# Nanobody Recognition of a PqqD Family Peptide Modification Chaperone

The target is a PqqD family peptide modification chaperone from an Actinomycetes bacterium.

Target sequence: MNTWKADDIPAASRQAAVAGEYGRYALLNLGDLAAPPLILRDTAGQLWELIDGRRTVSELVGVVADLFGVEAEDVEGRVVEFLGELEALGLVSAA

Starting nanobody, with residues numbered sequentially from the first: QVQLAESGGGLVQPGGSLRLSCSASGGFDDFDFVGWYRQAPGKQRELVASIIDLNRPTTNYADSVKGRFTISRDNVEKRVYLEMNNLKPEDTAVYYCNAKNYRADYWGQGTQVTVSS

Predicted complex (target, then binder):
């Protein structure tokens, strides 16, 4: 998927291995073992917990906007970019 | 406990430039969000520029200031800056520094920027 849209539903890739807890996660794409693990902490770690195959991009944007006390449009671009980064690493795909 | 302090406001002619500075006791490393807001008389406060840290820090701007304003952070000096170029009368406002994480939301007292011929 080249660009995530509001109604898309991201989910952890079937090849993603996850270790960690409580907003600190190490993620590894089992289909690309040459790549180093991605470490997600703080808000990024919390957002990873919500990528559950049940929430739309719009809902994820809303959670981040509420967390920072800003409007959805203030964070939408960064959330979409973050999802694209995870997808490029093979860690997230459309449900 | 964090204290934020803004400086650099003042009176400038249209087309001029200013640089605002925000200092934080302890620096900005513990915040996932750092932003500059502004509030003109009779208007609601609006976010004009931010640094958002989702896995890596990135900058974001309101459409009204894109290409004219630049937010940056200097971890050595423990400051966040707002470079404002090509200023217009509609940029006149009190500008506030804001820093947030999931537990806390800190604000400075504001610095006045006035753009007038």
């Amino acid at each position: 998927m080249n660009t995530w849209k509001a109604d898309d539903i991201p989910a952890a890739s079937r090849q993603a291995a996850v270790a960690g807890e409580y907003g600190r996660y190490a993620l590894l794409n089992l289909g690309d073992l040459a790549a180093p693990p991605l470490i997600l902490r703080d808000t990024a770690g919390q957002l990873w917990e919500l990528i559950d195959g049940r929430r739309t991009v719009s809902e994820l944007v809303g959670v981040v906007a509420d967390l920072f006390g800003v409007e959805a449009e203030d964070v939408e671009g960064r959330v979409v970019e973050f999802l694209g980064e995870l997808e490029a690493l093979g860690l997230v795909s459309a449900a | 406990q964090v204290q934020l302090a803004e400086s650099g406001g003042g009176l400038v002619q249209p087309g001029g430039s200013l640089r605002l500075s925000c200092s934080a006791s302890g620096g900005f490393d513990d915040f996932d969000f750092v932003g500059w807001y502004r509030q003109a008389p009779g208007k609601q406060r609006e976010l004009v520029a931010s640094i958002i840290d989702l896995n890596r820090p990135t900058t974001n701007y309101a459409d009204s200031v894109k290409g004219r304003f630049t937010i940056s952070r200097d971890n050595v000096e423990k400051r966040v800056y707002l470079e404002m170029n090509n200023l217009k009368p509609e940029d006149t406002a009190v500008y506030y520094c804001n820093a947030k994480n999931y537990r806390a939301d800190y604000w400075g007292q504001g610095t006045q920027v006035t753009v007038s011929s």

The structures described here were computed, and so were the verdicts on binding drawn from them; nothing was measured.

1. Logged L54F with R56K, both in CDR2. Predicted affinity for the target: worsened. In the starting design, the binder's L54 packed on target residues T43, A44 and R78, while R56 formed salt bridges with E81 and E85 on a target helix. F54 exchanged A44 for V64, F68 and F82, so it gained nonpolar contacts. K56 kept the salt bridge with E81 but lost the one with E85, and neighboring N55 no longer packed on L40 and F82. The weaker charge pairing may have outweighed the added aromatic contact, though the two substitutions were not separated. Neither was carried forward.

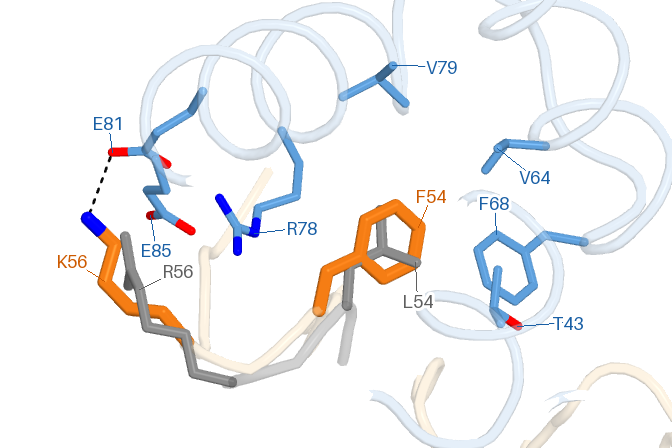
Close-up of L54F and R56K near target residues T43, V64, F68, R78, V79, E81 and E85, with the old side chains in gray, the new ones in orange and the target in blue. Here and below, any dashes link polar atoms that lie close in one sampled model; the text counts only contacts that most of the models share.

2. Entry: Y102L in CDR3, binder against the target, a predicted improvement on the best design so far. The binder's Y102 had made only marginal contact with Q46 and L67 of the target. L102 packed on both of these and also reached D42 and T43, at the point where a target loop runs into a helix. A likely reason is that leucine, smaller than tyrosine and wholly nonpolar, settled more closely against this small patch. As this was a single substitution, the predicted gain belongs to it. L102 was carried forward.

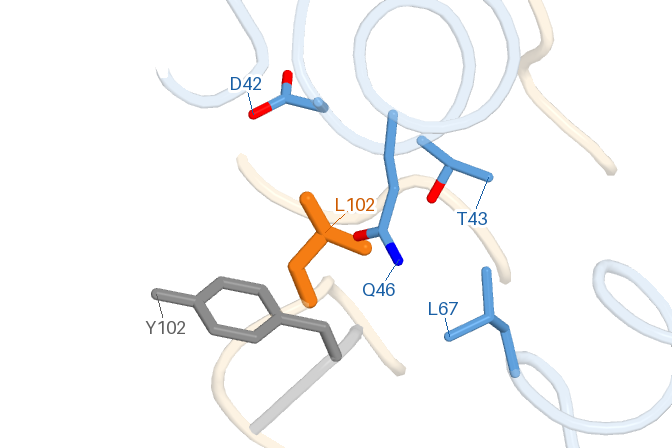
Close-up of Y102L beside target residues D42, T43, Q46 and L67.

3. Our model estimated that T58V in CDR2, combined with N101S in CDR3, boosted binding. The binder's residue 58 packed on the target's R78 both before and after, and residue 101 had no steady target contact in either form. The visible changes lay nearby: N55 gained hydrogen bonds to R78 and E85, and the backbone of I52 took over a hydrogen bond to R78 that the backbone of L54 had made. R56 also no longer sat close to the like-charged R78. The extra polar contacts may account for the gain, but they do not show which substitution produced it. Both V58 and S101 were carried forward.

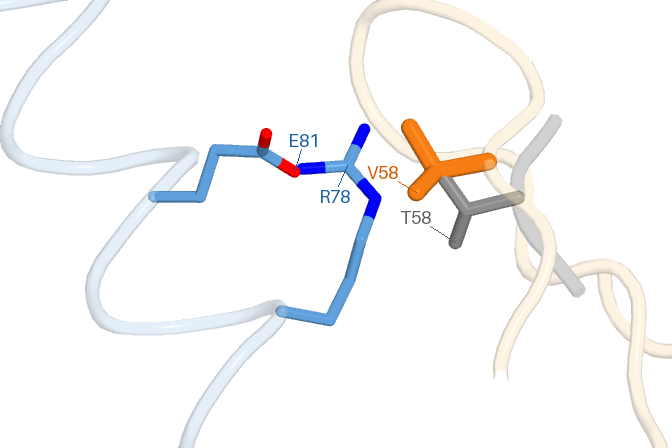
Close-up of T58V beside target residues R78 and E81.

4. Our model suggested that D29E in CDR1 with L54W in CDR2 left recognition of the target about the same. Residue 29 of the binder touched nothing steadily in either form. At position 54, leucine had packed on T43, A44, R78 and F82; tryptophan packed on A44, L47, V64, F68, R78, V79 and F82 and formed a hydrogen bond with T43. Against that, D32 stopped packing on F68, and F33 stopped packing on V70. These losses may have offset the tryptophan's broader contact. The best design so far stayed as it was, with D29 and L54.

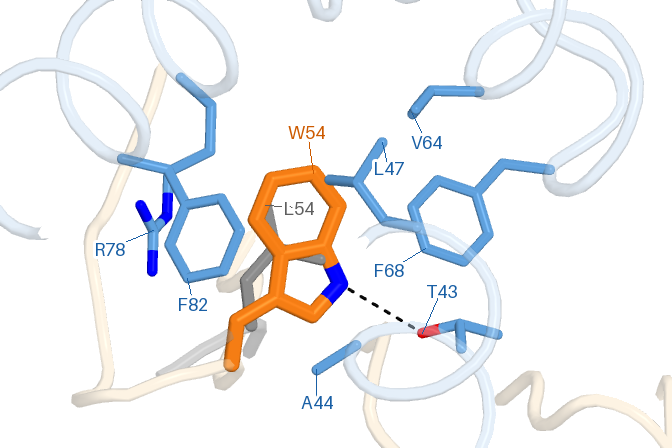
Close-up of L54W among target residues T43, A44, L47, V64, F68, R78 and F82.

5. Logged F33M in CDR1 with N55P in CDR2. Predicted affinity for the target: much worsened. In the best design so far, F33 packed on F68 and V70, and N55 hydrogen-bonded to R78 and E85 while packing on F82. The mutant was not placed reliably on the target, so its new contacts cannot be read. Proline's side chain cannot replace the hydrogen bonds of asparagine, which may have contributed, but the result does not divide the blame between the two positions. Both substitutions were dropped.

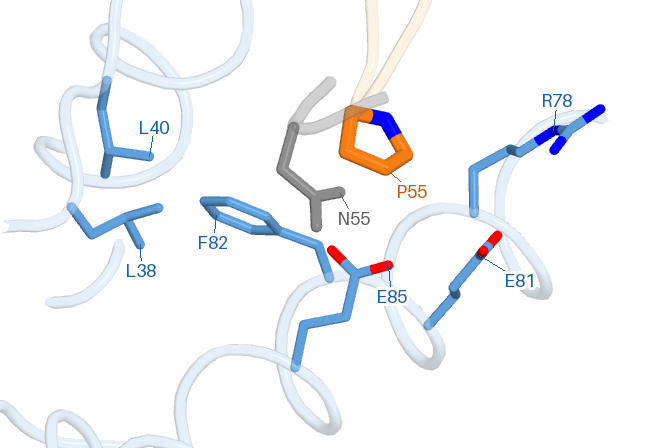
Close-up of N55P near target residues L38, L40, R78, E81, F82 and E85.

6. Entry: L102F with D105N, both toward the end of CDR3, binder against the target, a large predicted regression from the best design so far. L102 had packed on D42, T43 and Q46. F102 still met D42 and Q46 but lost T43. Residue 105 made no steady contact as either aspartate or asparagine. The bulkier phenylalanine ring may have fitted this patch less well than leucine, although this mutant alone cannot clear D105N. L102 and D105 were retained.

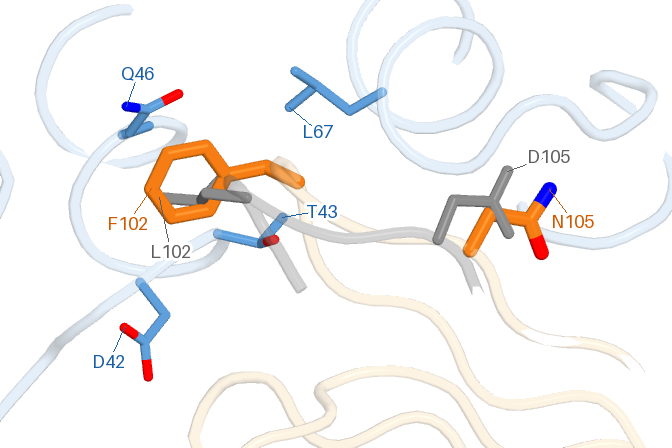
Close-up of L102F and D105N near target residues D42, T43, Q46 and L67.

7. Our model estimated that D32I in CDR1 with L54R in CDR2 greatly diminished binding. Despite lying close to the like-charged D42, the binder's D32 hydrogen-bonded to T43, at both its side chain and its backbone, and packed on T43 and F68. L54 packed on T43, A44, R78 and F82. No trustworthy pose emerged for the mutant. Isoleucine cannot form the side-chain hydrogen bonds of aspartate, and arginine would bring a second positive charge toward R78; either could have hurt. The best design so far was unchanged.

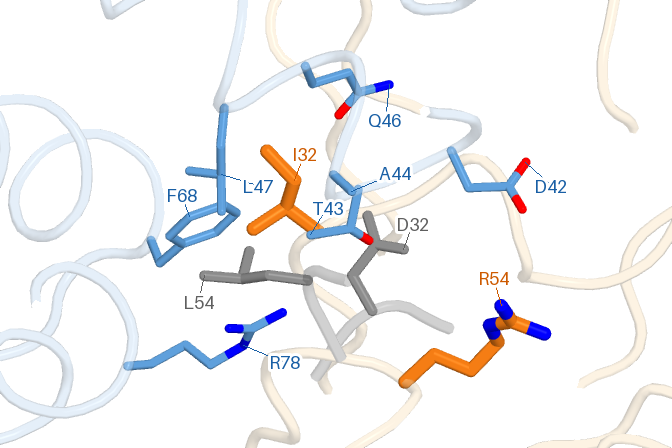
Close-up of D32I and L54R near target residues D42, T43, A44, Q46, L47, F68 and R78.

8. Our model suggested that L54G in CDR2 severely hinders recognition of the target. This mutant tested position 54 alone. The leucine side chain had covered T43, A44, R78 and F82, mostly along the target's helices; glycine has no side chain with which to do so. The prediction no longer gave a dependable placement, so no replacement contacts can be described. Loss of nonpolar surface is the simplest explanation. L54 was kept.

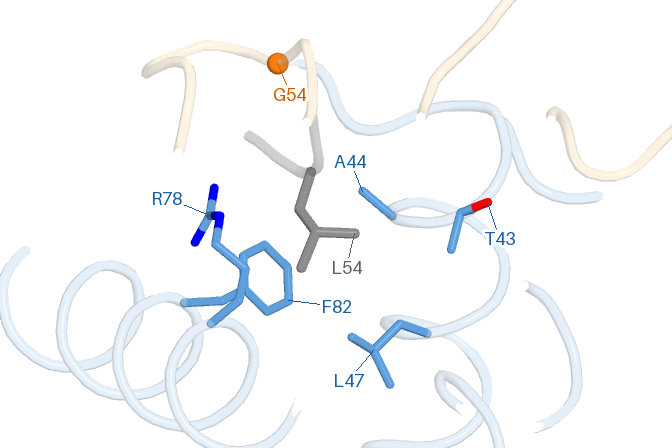
Close-up of L54G, laid onto the earlier design's pose, beside target residues T43, A44, L47, R78 and F82.

9. Logged D32Y in CDR1 with V58I in CDR2. Predicted affinity for the target: much worsened. D32 had supplied hydrogen bonds to T43 and packing on T43 and F68, while V58 packed on R78. The mutant's position on the target could not be modelled with confidence. Tyrosine is far larger than aspartate and may not have fitted in its place, whereas V58I was a modest change in size; even so, the two effects were not separated. D32 and V58 remained.

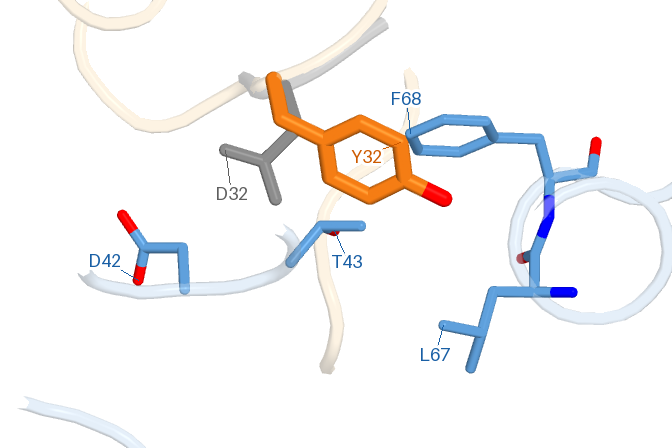
Close-up of D32Y, laid onto the earlier design's pose, beside target residues D42, T43, L67 and F68.

10. Entry: L102Y in CDR3, binder against the target, a large predicted regression from the best design so far. This put back the starting residue, now alongside V58 and S101. L102 had packed on D42, T43 and Q46; Y102 packed on Q46 and L67 and gave up the other two. The binder's I52 also lost its packing on F68. The larger, more polar side chain appears to have suited the patch less well, in keeping with the gain seen when leucine first replaced it. L102 stayed.

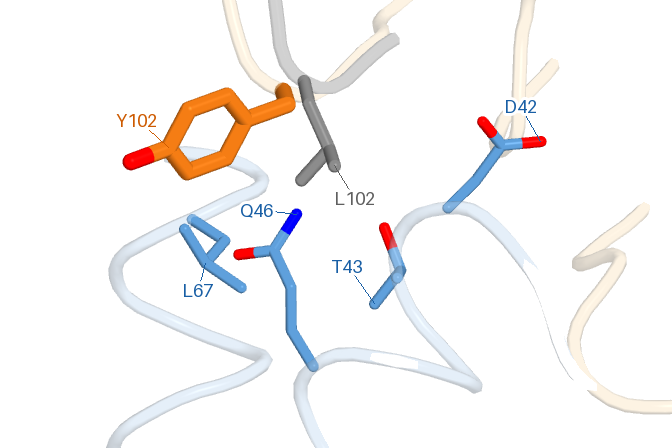
Close-up of L102Y near target residues D42, T43, Q46 and L67.

11. Our model estimated that D32E in CDR1 with L102F in CDR3 greatly diminished binding. D32 had held T43 through hydrogen bonds, and L102 had packed on D42, T43 and Q46, so both substitutions fell around the same part of the target. The mutant had no reliably modelled contacts. Glutamate keeps the negative charge but is longer than aspartate, and phenylalanine is bulkier than leucine; either change in size could have disturbed the fit. Neither substitution was adopted.

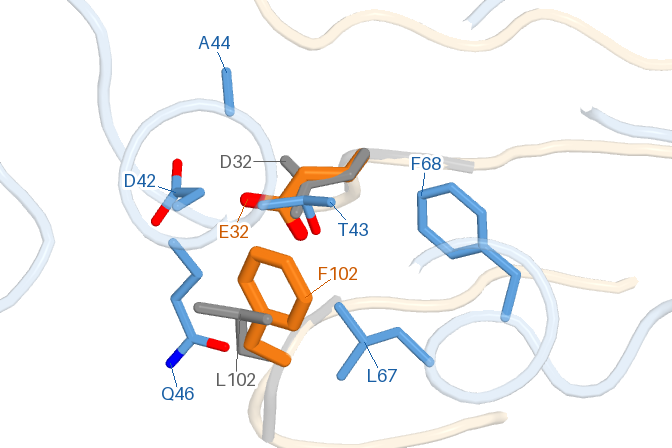
Close-up of L102F and D32E, laid onto the earlier design's pose, near target residues D42, T43, A44, Q46, L67 and F68.

12. Our model suggested that K100G in CDR3 severely hinders recognition of the target. The side chain of K100 had hydrogen-bonded to the backbone of the target's F68 and packed on that residue as well. Glycine can do neither through a side chain, and the mutant lost a dependable pose. Because nothing else was altered, the predicted loss can be assigned to this position, and the missing contacts with F68 are a reasonable explanation. K100 was retained.

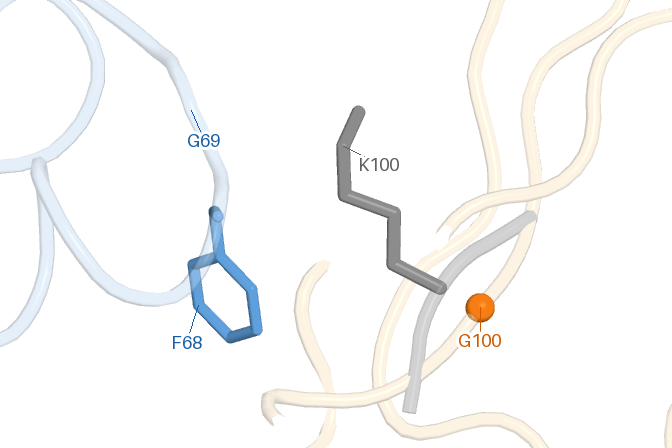
Close-up of K100G, laid onto the earlier design's pose, beside target residues F68 and G69.

13. Logged V58T in CDR2 with L102Y in CDR3. Predicted affinity for the target: much worsened. T58 kept its packing on R78 and added a hydrogen bond to it. Y102 kept only Q46 of leucine's three partners, losing D42 and T43. Elsewhere, I52 lost its contacts with F68 and R78, and R56 again lay close to the like-charged R78. L102Y had already been predicted to be very harmful alone, so it may explain much of this result; the effect of V58T remains unknown. V58 and L102 were kept.

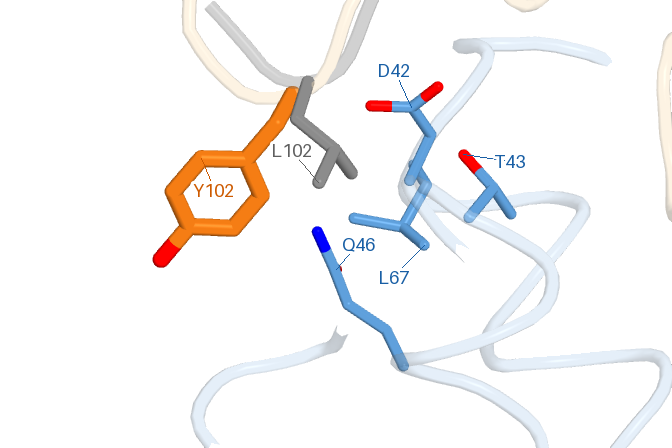
Close-up of L102Y beside target residues D42, T43, Q46 and L67.

14. Entry: D32N in CDR1 with N55R in CDR2, binder against the target, a large predicted regression from the best design so far. D32 had hydrogen-bonded to T43, and N55 to R78 and E85. Asparagine is close to aspartate in size but uncharged, so it would ease the repulsion from D42; that did not rescue the mutant. Arginine at 55 would place a bulky positive charge near R78, a possible source of trouble. With no firm pose and two substitutions, the cause stays open. D32 and N55 remained.

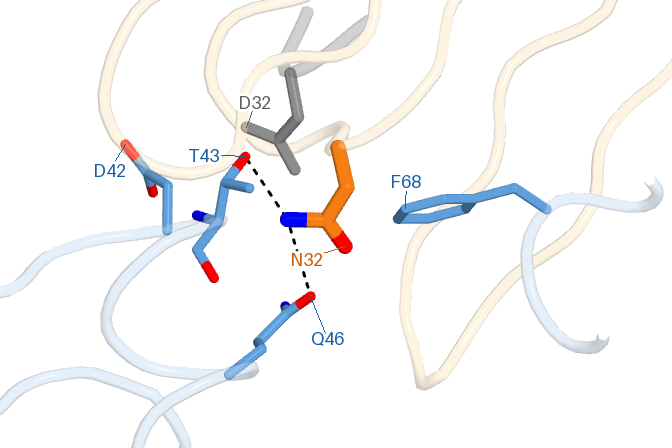
Close-up of D32N near target residues D42, T43, Q46 and F68.

15. Our model estimated that L54W in CDR2 with D105N in CDR3 boosted binding. W54 again packed on A44, L47, V64, F68, R78, V79 and F82 and hydrogen-bonded to T43, a much wider reach than that of leucine. The backbone of L102 gained a hydrogen bond to D42, while D32 lost its packing on F68. F33 kept V70 this time, unlike in the earlier mutant that carried W54. Residue 105 still touched nothing steadily. The broad aromatic surface probably helped, but a contribution from D105N cannot be excluded. W54 and N105 were both carried forward.

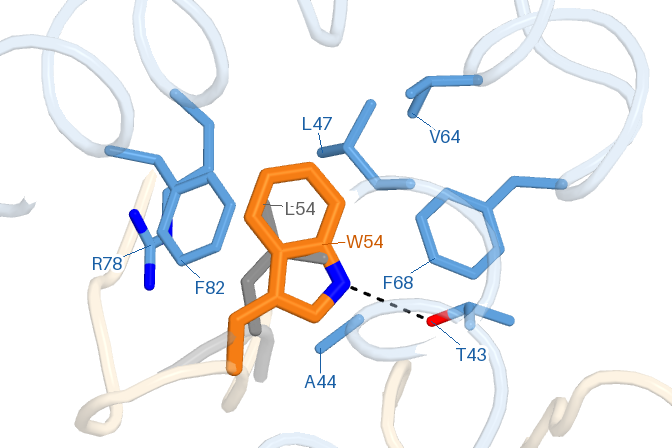
Close-up of L54W among target residues T43, A44, L47, V64, F68, R78 and F82.

16. Our model suggested that L102F in CDR3 severely hinders recognition of the target. Here phenylalanine was tested alone at 102, with W54 and N105 already present. It kept D42 and Q46 and gained the target's Y22, but lost T43 and the backbone hydrogen bond to D42. Y37 of the binder gained packing on V70 as F33 lost it. The extra aromatic contact evidently did not compensate in the prediction, and the ring's bulk is again a plausible reason. L102 stayed.

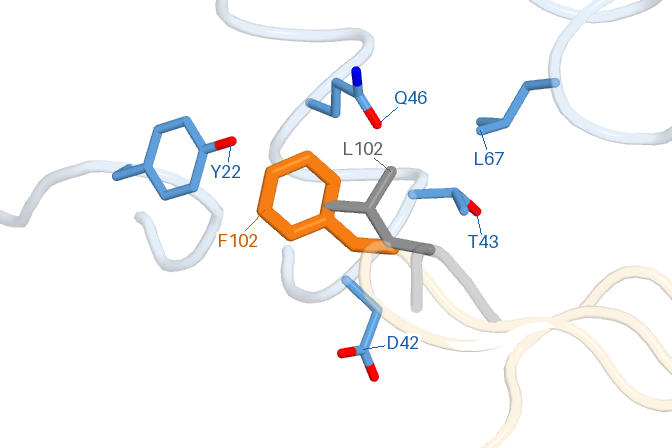
Close-up of L102F near target residues Y22, D42, T43, Q46 and L67.

17. Logged I52T in CDR2. Predicted affinity for the target: much worsened. I52 had packed on F68 and R78, with its backbone hydrogen-bonded to R78. T52 kept a hydrogen bond to R78 but lost the packing. Two salt bridges appeared elsewhere, from the binder's D53 to R41 and from R103 to D42, yet F33 lost V70 and W54 lost its hydrogen bond to T43. Threonine's smaller, more polar side chain probably served this nonpolar contact poorly. I52 was retained.

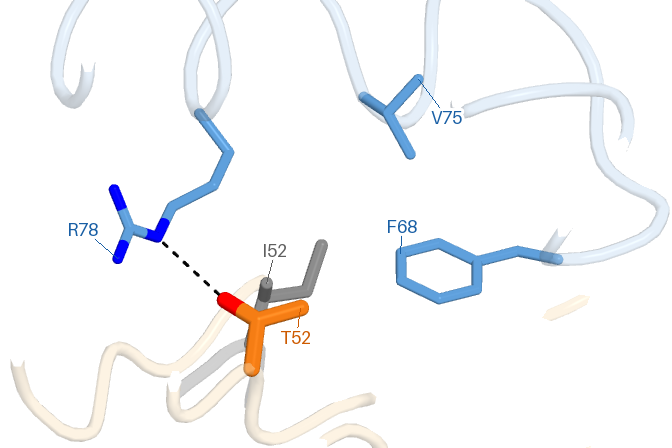
Close-up of I52T beside target residues F68, V75 and R78.

18. Entry: D30Q with F33M, both in CDR1, binder against the target, a large predicted regression from the best design so far. D30 had no steady partner, and Q30 only grazed D42. F33 had packed on F68 and V70; M33 kept F68 alone. Losing the aromatic ring, and V70 with it, may have weakened this edge of the interface, but D30Q was not tested separately. D30 and F33 were kept.

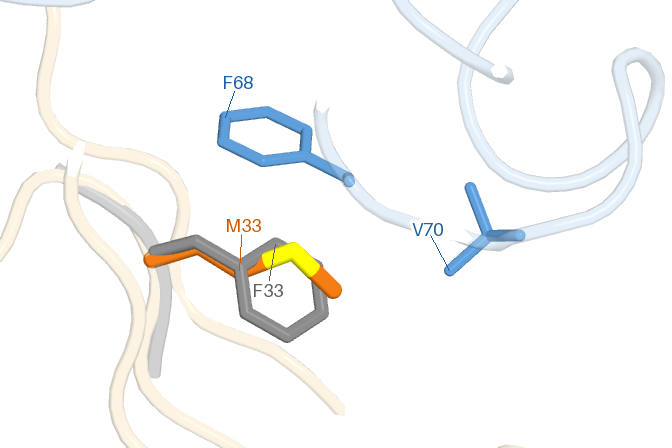
Close-up of F33M beside target residues F68 and V70.

19. Our model estimated that D32N in CDR1 with I52L in CDR2 greatly diminished binding. D32 had packed on D42 and T43 and hydrogen-bonded to T43, while I52 had packed on F68 and R78. No credible arrangement was predicted for the mutant. Leucine is as nonpolar as isoleucine but differently branched, and asparagine lacks aspartate's charge, so either small change might matter; the contacts cannot say which. Both substitutions were dropped.

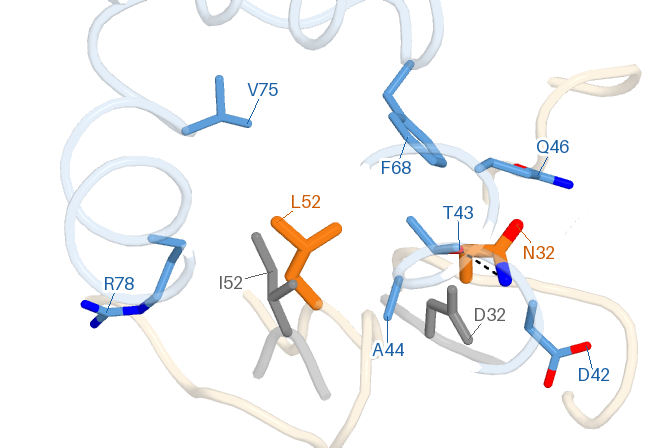
Close-up of D32N and I52L near target residues D42, T43, A44, Q46, F68, V75 and R78.

The best design overall was therefore the mutant from paragraph 15, carrying L54W, T58V, N101S, Y102L and D105N. It was predicted to be far better than the starting nanobody.

Final nanobody: QVQLAESGGGLVQPGGSLRLSCSASGGFDDFDFVGWYRQAPGKQRELVASIIDWNRPVTNYADSVKGRFTISRDNVEKRVYLEMNNLKPEDTAVYYCNAKSLRANYWGQGTQVTVSS

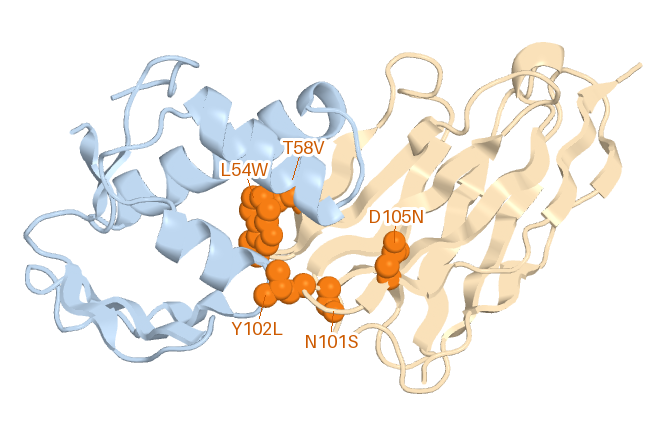
The whole final complex, with the target in pale blue, the binder in pale orange and the side chains that differ from the start shown as orange spheres.

What this target wants from a binder

The predictions favor a nonpolar center with polar contacts around it. Position 54 needs a large nonpolar side chain that can spread over A44, L47, V64, F68 and F82. Tryptophan appeared in the best design, though its gain came together with D105N; glycine alone was predicted to be very harmful. Position 102 favors compact leucine: phenylalanine and tyrosine each failed there alone, so an aromatic residue that suits one position need not suit another. Position 52 favors isoleucine over threonine, for contact with F68 and R78.

Among the polar positions, K100 should stay to hold F68, since its replacement by glycine was predicted to be very costly. Keeping D32 for T43, N55 for R78 and E85, and F33 for F68 and V70 is also favored, but more cautiously, because every substitution at these positions came with another. The same doubt applies to R56, whose salt bridges reach E81 and E85, and to V58, which arrived together with N101S. The predictions advise against stripping side chains from the center, crowding the patch around T43 and Q46, or trading established contacts for new ones elsewhere: several mutants gained contacts and were still predicted to bind less well.